Tuning a minibinder against an Actinomycetes tail assembly chaperone

The starting design was a helical minibinder of 65 residues, with its second and third helices resting against a largely acidic patch on a tail assembly chaperone from Actinomycetes. All structures and effects described here were computed, and none was confirmed by experiment.

Target sequence, possibly one domain of the protein: MSDNRFRVHVGGDLSGNVVVGANNTVTNAPVRLTAGEADDLAALFARLRAQLGAEDDAARAKVDDLEEAITDGEPDLATMESVRNWFGRRMPRLAASVSELILNPVVTKLVGAAGAGLAAEFTRRFGG

Starting binder: PSAEEFLRQIAVIRSGVERYPDKMRAEWRELKARFEREKGQLSKADVKRVSVALRELRQPIVAAS

Folding the sequences together gives this model.
């Protein structure tokens, strides 16, 4: 339903970060990504999914989990770590790609916007 | 639809996660989609209760699969 050709003008928050009016009651977790940042994040997930074959349904589900953990409200660090660990065990050829996605500047921006406590925890779990 | 119906389904999903993780994941996704379609029929307090309960299923489901 959301694919109504407005993608032509990548000039707003396209990846679910659209704020509509002052009475936006959809979520209490506003996300402020530029159109370029939203596109960068979407491209990271697309590139990761492109490395999956027809028989990689479990990995695809984990990428879906990762995307939801990052973008649906406040970043869910425990889930992000579970997904990273799953790829390290079950599909190590993609483990570096998953870690790089988690450490991408757009993701760290989302974590930082959620607060200093979450940012410190993010660094502890993923920053080495 | 009622919050109690959603919460009952959430409890069923939670109880099956370790034994049937792929099936419970599919049920969880479907229940989330149904909740988004129907939450306008629930009070604000009930929307919050169900939203929290649905979100709390993510980690067990992801960890089990």
């Amino acid at each position: 339903m959301s694919d109504n050709r407005f993608r032509v003008h990548v000039g707003g928050d396209l990846s679910g970060n659209v704020v509509v009016g002052a009475n936006n009651t959809v979520t209490n977790a506003p996300v402020r990504l530029t159109a370029g940042e939203a596109d960068d994040l979407a491209a990271l997930f697309a590139r990761l999914r492109a490395q999956l074959g027809a028989e990689d349904d479990a990995a695809r589900a984990k990428v879906d989990d990762l995307e939801e953990a990052i973008t649906d409200g406040e970043p869910d660090l425990a889930t992000m770590e579970s997904v990273r660990n799953w790829f390290g065990r079950r599909m190590p050829r993609l483990a570096a790609s998953v870690s790089e996605l988690i450490l991408n500047p757009v993701v760290t921006k989302l974590v930082g916007a959620a607060g200093a406590g979450l940012a410190a925890e993010f660094t502890r779990r993923f920053g080495g | 639809p009622s919050a109690e119906e959603f919460l009952r389904q959430i409890a069923v999903i939670r109880s099956g996660v370790e034994r049937y993780p792929d099936k419970m994941r599919a049920e969880w996704r479907e229940l989330k989609a149904r909740f988004e379609r129907e939450k306008g029929q629930l009070s604000k307090a009930d929307v919050k209760r169900v939203s929290v309960a649905l979100r709390e299923l993510r980690q067990p489901i992801v960890a089990a699969s």

On binder helix 2, R25 lay against target A61 and formed a salt bridge with target D65, while K32 paired with target E68. On helix 3, R58 bridged to target E68, D72 and D76, Q59 hydrogen bonded to target T79 and S82, and V62 nestled against target D65 and T79. The binder's terminal S65 hydrogen bonded to target K62. Residues below are the binder's unless labelled as the target's, and each round began from the best design so far, the working design.

Round 1 combined R25->N and V62->L. R25 had contacted target A61 and D65, and V62 had touched target D65 and T79 while its backbone bonded to target K62. The calculation strongly disfavored the pair, and no reliable pose emerged. Losing a salt bridge or crowding the valine's site could each be responsible.

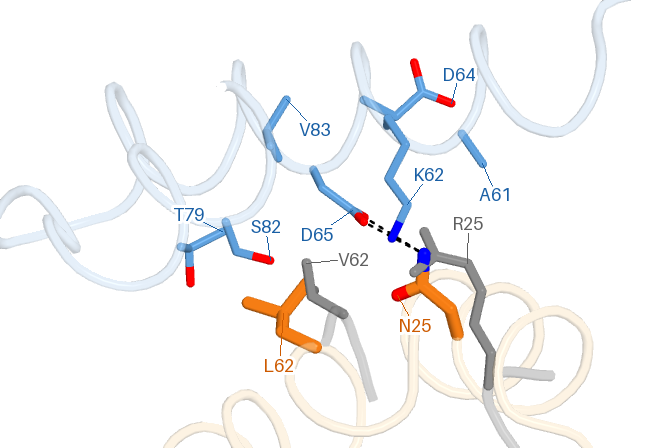
R25->N and V62->L near target A61, K62, D65 and T79, with old side chains gray, new ones orange and target residues blue. Here and below, any dashes link polar atoms that lie close in one sampled model; the text counts only contacts that most of the models share.

Round 2 tried K39->F, at a helix 2 position with no stable target contact, together with V62->D, at the valine beside target D65 and T79. Computed binding went down sharply. The binder could not be placed with confidence, plausibly because the new carboxylate would repel target D65, though neither change was isolated.

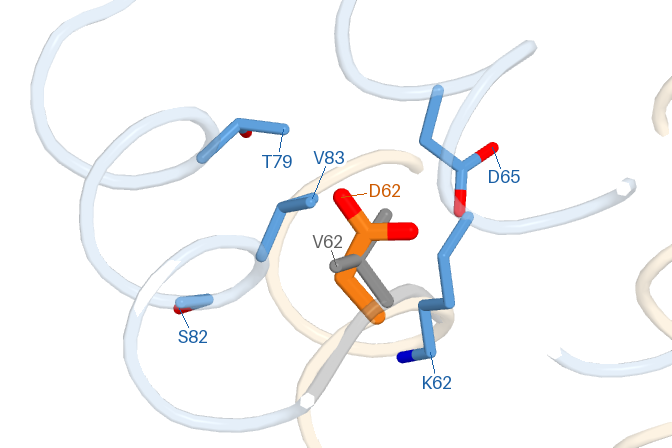
V62->D laid onto the earlier pose, near target K62, D65 and T79.

In round 3, K32->F and R58->K replaced two partners of target E68, the arginine having also reached target D72, D76 and T79. This was predicted to be very harmful. No convincing complex formed, which suggests that the acidic patch depended on one or both of the original side chains.

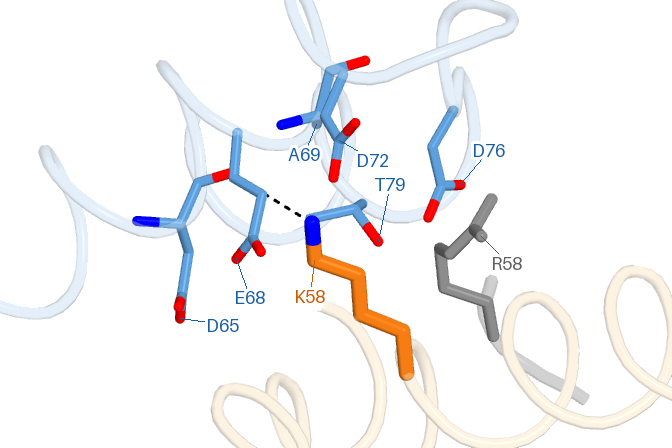
R58->K among target E68, D72, D76 and T79.

Round 4 made the single change K39->L, where the lysine had no lasting contact with the target. It was predicted to be harmless but no improvement, and was not kept. The pose shifted, yet leucine found no steady partner either, as would be expected outside the interface.

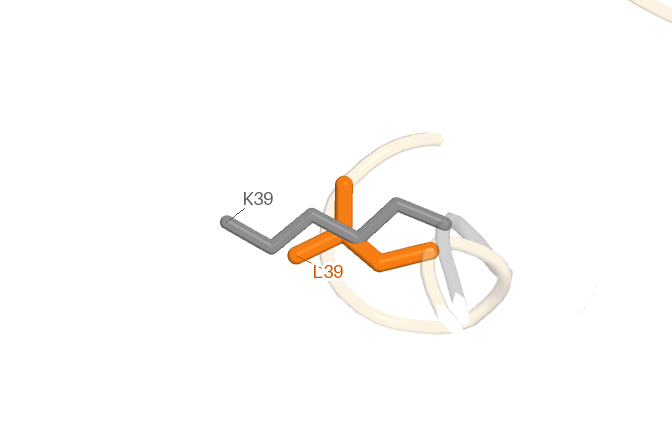
K39->L with the old binder laid onto the new pose and no target residue close enough to draw.

Round 5 introduced W28->Y on helix 2, where tryptophan had only grazed target E68. Predicted affinity rose, and this became the working design. Tyrosine lay against target E68 and hydrogen bonded to it, so its hydroxyl probably suited the carboxylate better than the bulky indole had. Meanwhile K32 moved its salt bridge from target E68 to target D72, R55 gained a hydrogen bond to the backbone of target E74, and E36 came near the like charge of target D72.

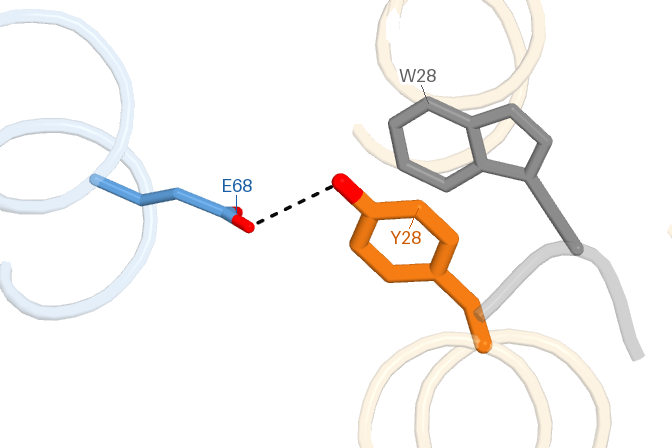
W28->Y beside target E68.

Round 6 paired K32->H with S65->W. K32 had leaned on target E68 and bridged to target D72, while S65 had bonded to target K62 and, through its backbone, to target W86. The changes were predicted to diminish binding greatly, and left no trustworthy pose. A mostly neutral histidine would be a poor salt bridge partner, and tryptophan may have been too large for the terminus.

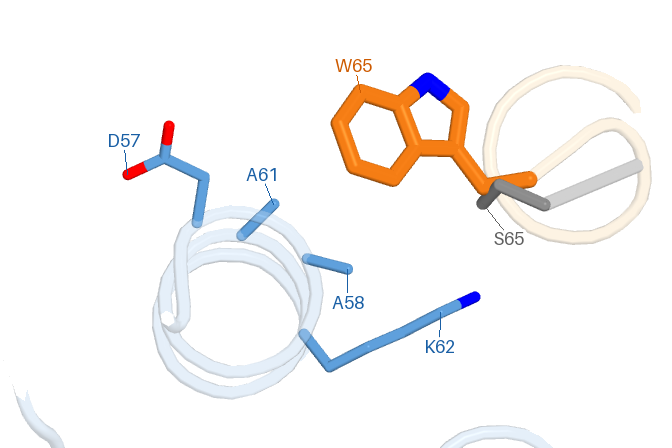
S65->W near target D57, A58, A61 and K62.

Round 7 tested R58->K alone, at the arginine that touched target T79 and bridged to target E68, D72 and D76. Predicted affinity fell steeply, with no dependable placement of the binder. Since the charge was preserved, the likely explanation is geometry: arginine's broad guanidinium group can engage several carboxylates at once, which the shorter lysine does less well.

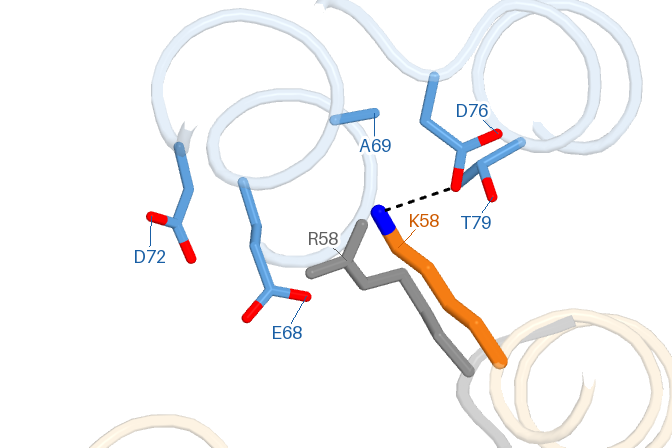
R58->K facing target E68, A69, D72, D76 and T79.

Round 8 brought R25->Q and K32->G, at residues that had formed salt bridges with target D65 and D72, respectively. The calculation heavily disfavored them, and the pose was uncertain. Helix 2 had lost positive charge facing an acidic surface, and glycine may also have loosened the helix.

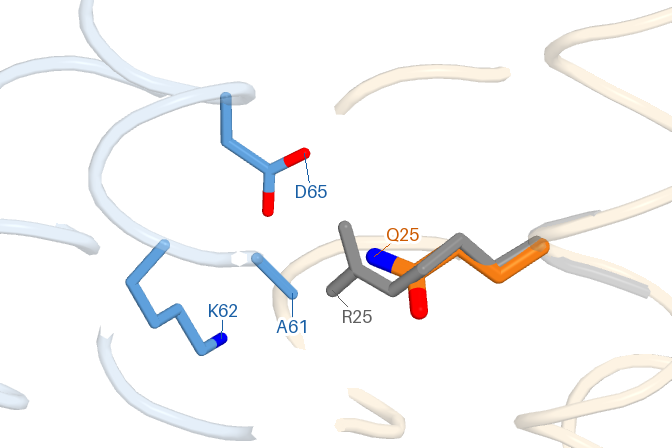
R25->Q laid onto the earlier pose, near target A61, K62 and D65.

In round 9, R29->K altered an arginine that rested on target D64 and paired with target D65 and E68. Computed binding stayed about level, so R29 remained. Lysine lost the contact with target D64 but kept the salt bridges, suggesting that charge mattered more than shape here, unlike at position 58.

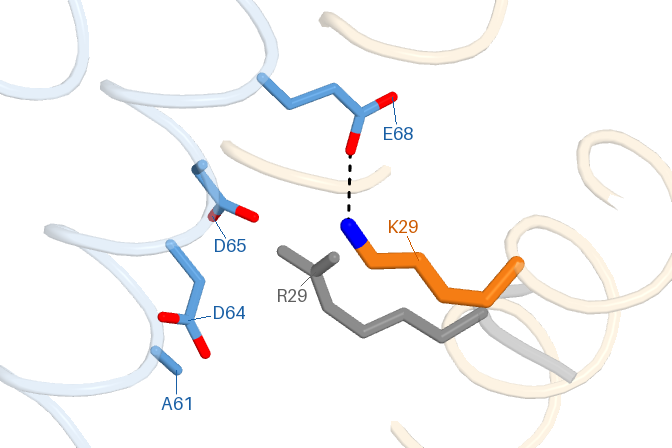
R29->K near target D64, D65 and E68.

Round 10 applied S65->D to the serine that bonded to target K62 and W86. This was predicted to be harmful. The pose moved, and aspartate paired with target R89 and R90 instead. New salt bridges apparently did not make up for the arrangement they displaced.

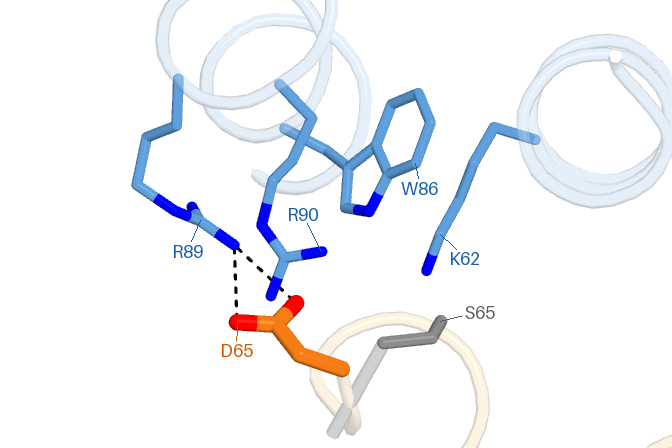
S65->D with target K62, W86, R89 and R90.

Round 11 made R55->Y on helix 3, where arginine had lain against target D76 and bonded to the backbone of target E74 and P75. Computed binding went down. In a shifted pose, tyrosine touched target V20, G21 and A22 and bonded to that alanine's backbone, while K48 met target V26 and E56 bonded to target N24. The arginine had probably helped hold the binder on the acidic loop.

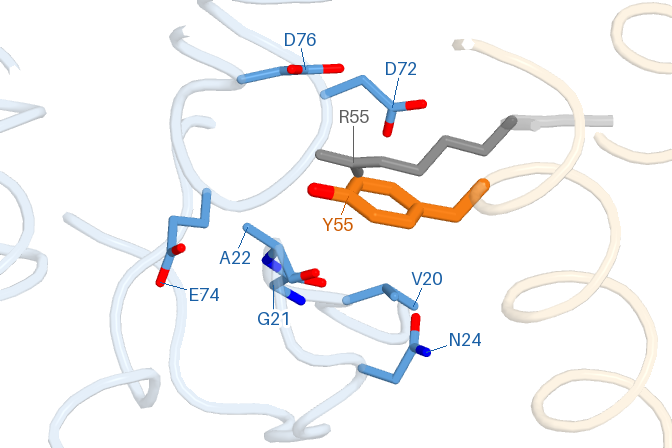
R55->Y with target V20, G21, A22, E74 and D76.

Round 12 tried V62->Y at the valine contacting target K62, D65 and T79. The change was predicted to diminish binding severely. No credible pose was found, perhaps because an aromatic ring could not fit the space that valine had filled.

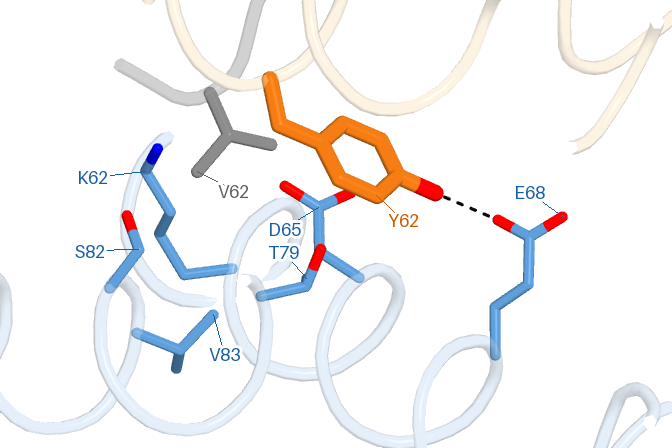
V62->Y near target K62, D65, T79, S82 and V83.

Round 13 put V62->S into the same site between target D65 and T79. Predicted affinity fell. Serine kept the backbone bond to target K62 and both touched and hydrogen bonded to target D65, but no longer reached target T79. The polar contact seems to have been worth less than valine's nonpolar bulk.

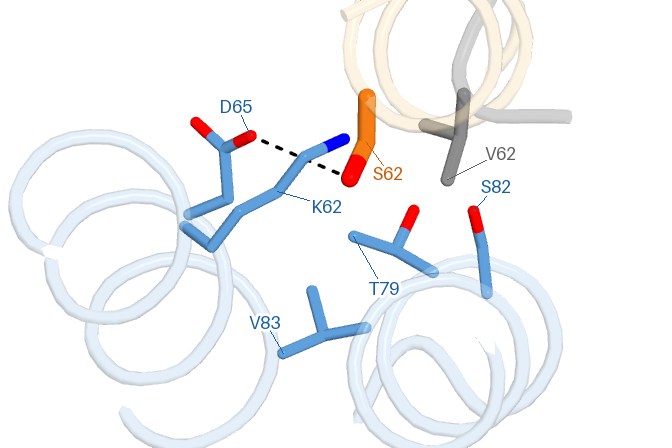
V62->S near target K62, D65 and T79.

Round 14 combined Y28->R and E30->R. The tyrosine had hydrogen bonded to target E68, while E30 had no consistent target contact. The calculation favored the pair, and both were carried forward. R28 formed a salt bridge with target E68, and R30 had no steady partner. R58 also settled against target D76 and gave up its bridge to target D72. The new ion pair or the more positive overall charge could explain the gain, so neither change can take sole credit.

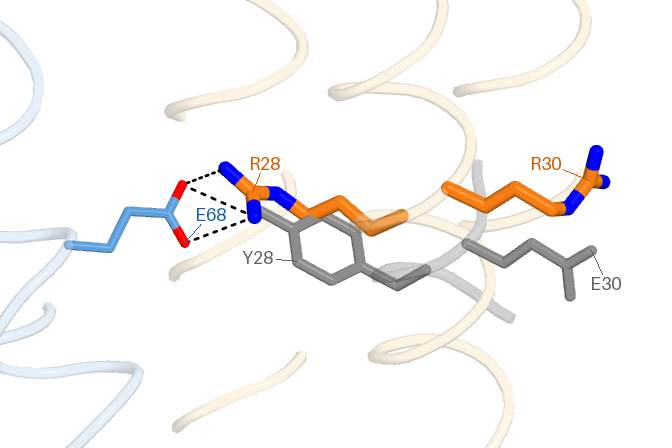
Y28->R and E30->R, shown with target E68.

Round 15 introduced P60->A in helix 3, where proline had made no persistent contact with the target. Computed binding went up greatly, and the change joined the working design. Alanine had no steady contact either, and V62 lost its contact with target T79, so the contacts do not explain the gain. Proline interrupts helical hydrogen bonding, and alanine may have steadied the stretch carrying R58, Q59 and V62.

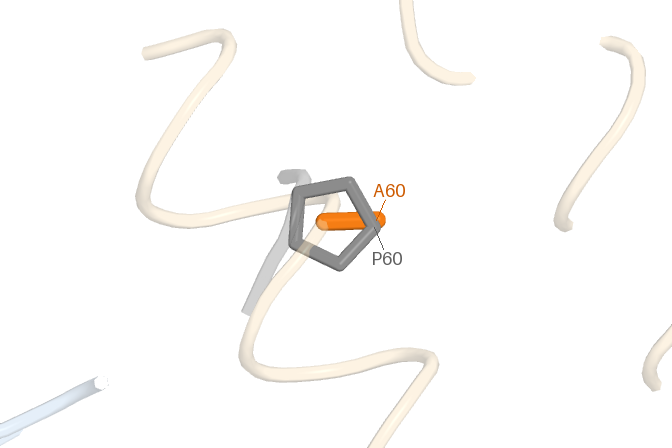
P60->A, with no target residue close enough to draw.

In round 16, S65->V replaced the serine that hydrogen bonded to target K62. Predicted affinity fell a long way. Valine still touched that lysine but had no hydroxyl to offer it. Together with the aspartate and tryptophan variants, this suggests a preference for a small, neutral, polar residue.

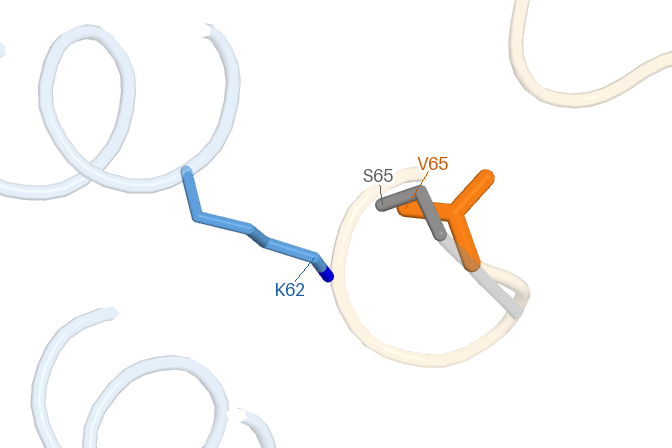
S65->V beside target K62.

Round 17 joined E36->Y with K44->L. E36 had sat near the like charge of target D72, and K44 had no regular target partner. The pair was predicted to be roughly neutral and was not adopted. Tyrosine lay against target D72 and hydrogen bonded to it, K32 regained a bridge to target E68, and L44 found no lasting contact. The apparently tidier contacts do not account for the flat result.

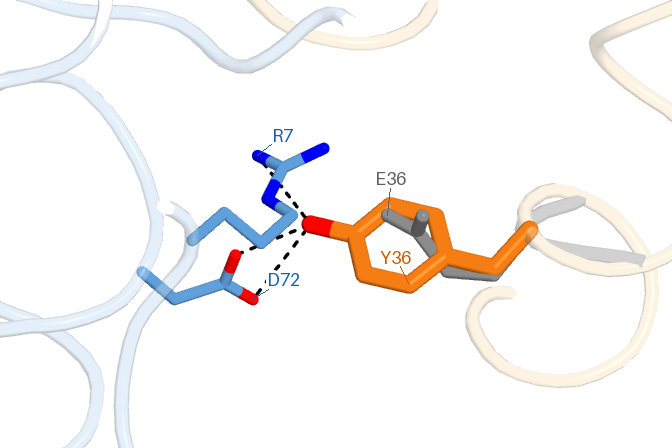
E36->Y near target R7 and D72, with the old binder laid onto the new pose.

Round 18 tested V62->L alone, where valine had touched target D65 and bonded through its backbone to target K62. The calculation strongly disfavored it. Leucine contacted target K62, T79, S82 and V83, but the backbone bond disappeared and Q59 no longer rested on target D76 and A78. The longer side chain probably pushed this end of the helix out of position.

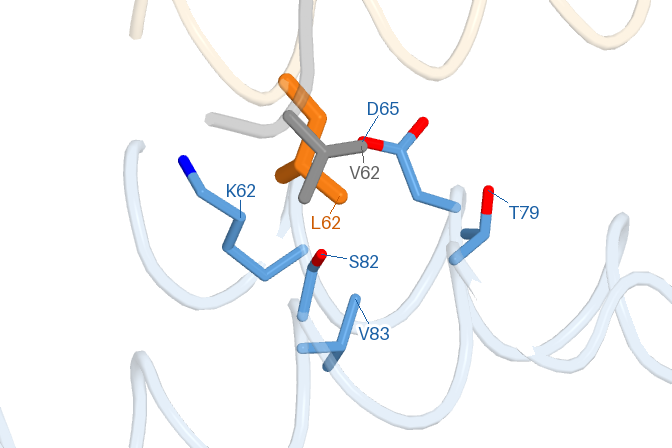
V62->L among target K62, D65, T79, S82 and V83.

The best design overall came from round 15. It carried W28->R (by way of tyrosine), E30->R and P60->A, had a confidently modelled interface, and was strongly favored over the start by the calculation.

Final binder: PSAEEFLRQIAVIRSGVERYPDKMRAERRRLKARFEREKGQLSKADVKRVSVALRELRQAIVAAS

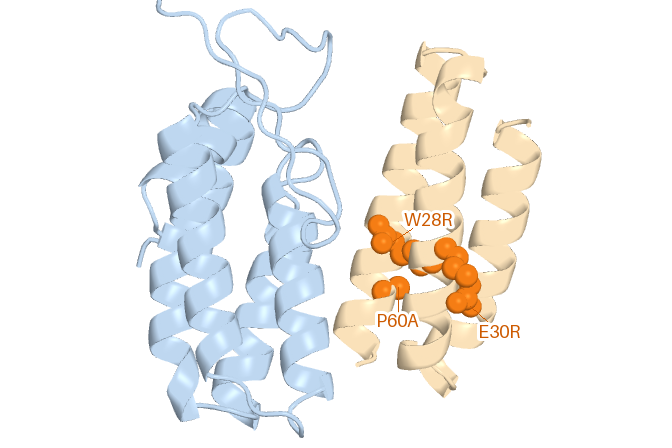
The final complex, with the target pale blue, the binder pale orange and side chains that differ from the start as orange spheres.

For this target, the predictions favor positive side chains facing the acidic patch of target D65, E68, D72, E74 and D76. On the binder, that means arginine specifically at 58, arginine over tyrosine at 55, and either arginine or lysine at 29. R25 and K32 look worth keeping, although they were only changed alongside other residues. Position 28 did best with a partner for target E68, namely tyrosine, or arginine accompanied by R30.

Toward the binder's end, where Q59 sits on target D76 and A78, the predictions favor alanine over proline at 60, a compact nonpolar valine at 62, and serine at 65 to meet target K62. They argue against larger or polar residues at 62, hydrophobic or acidic residues at 65, and removing positive charge from the binding face.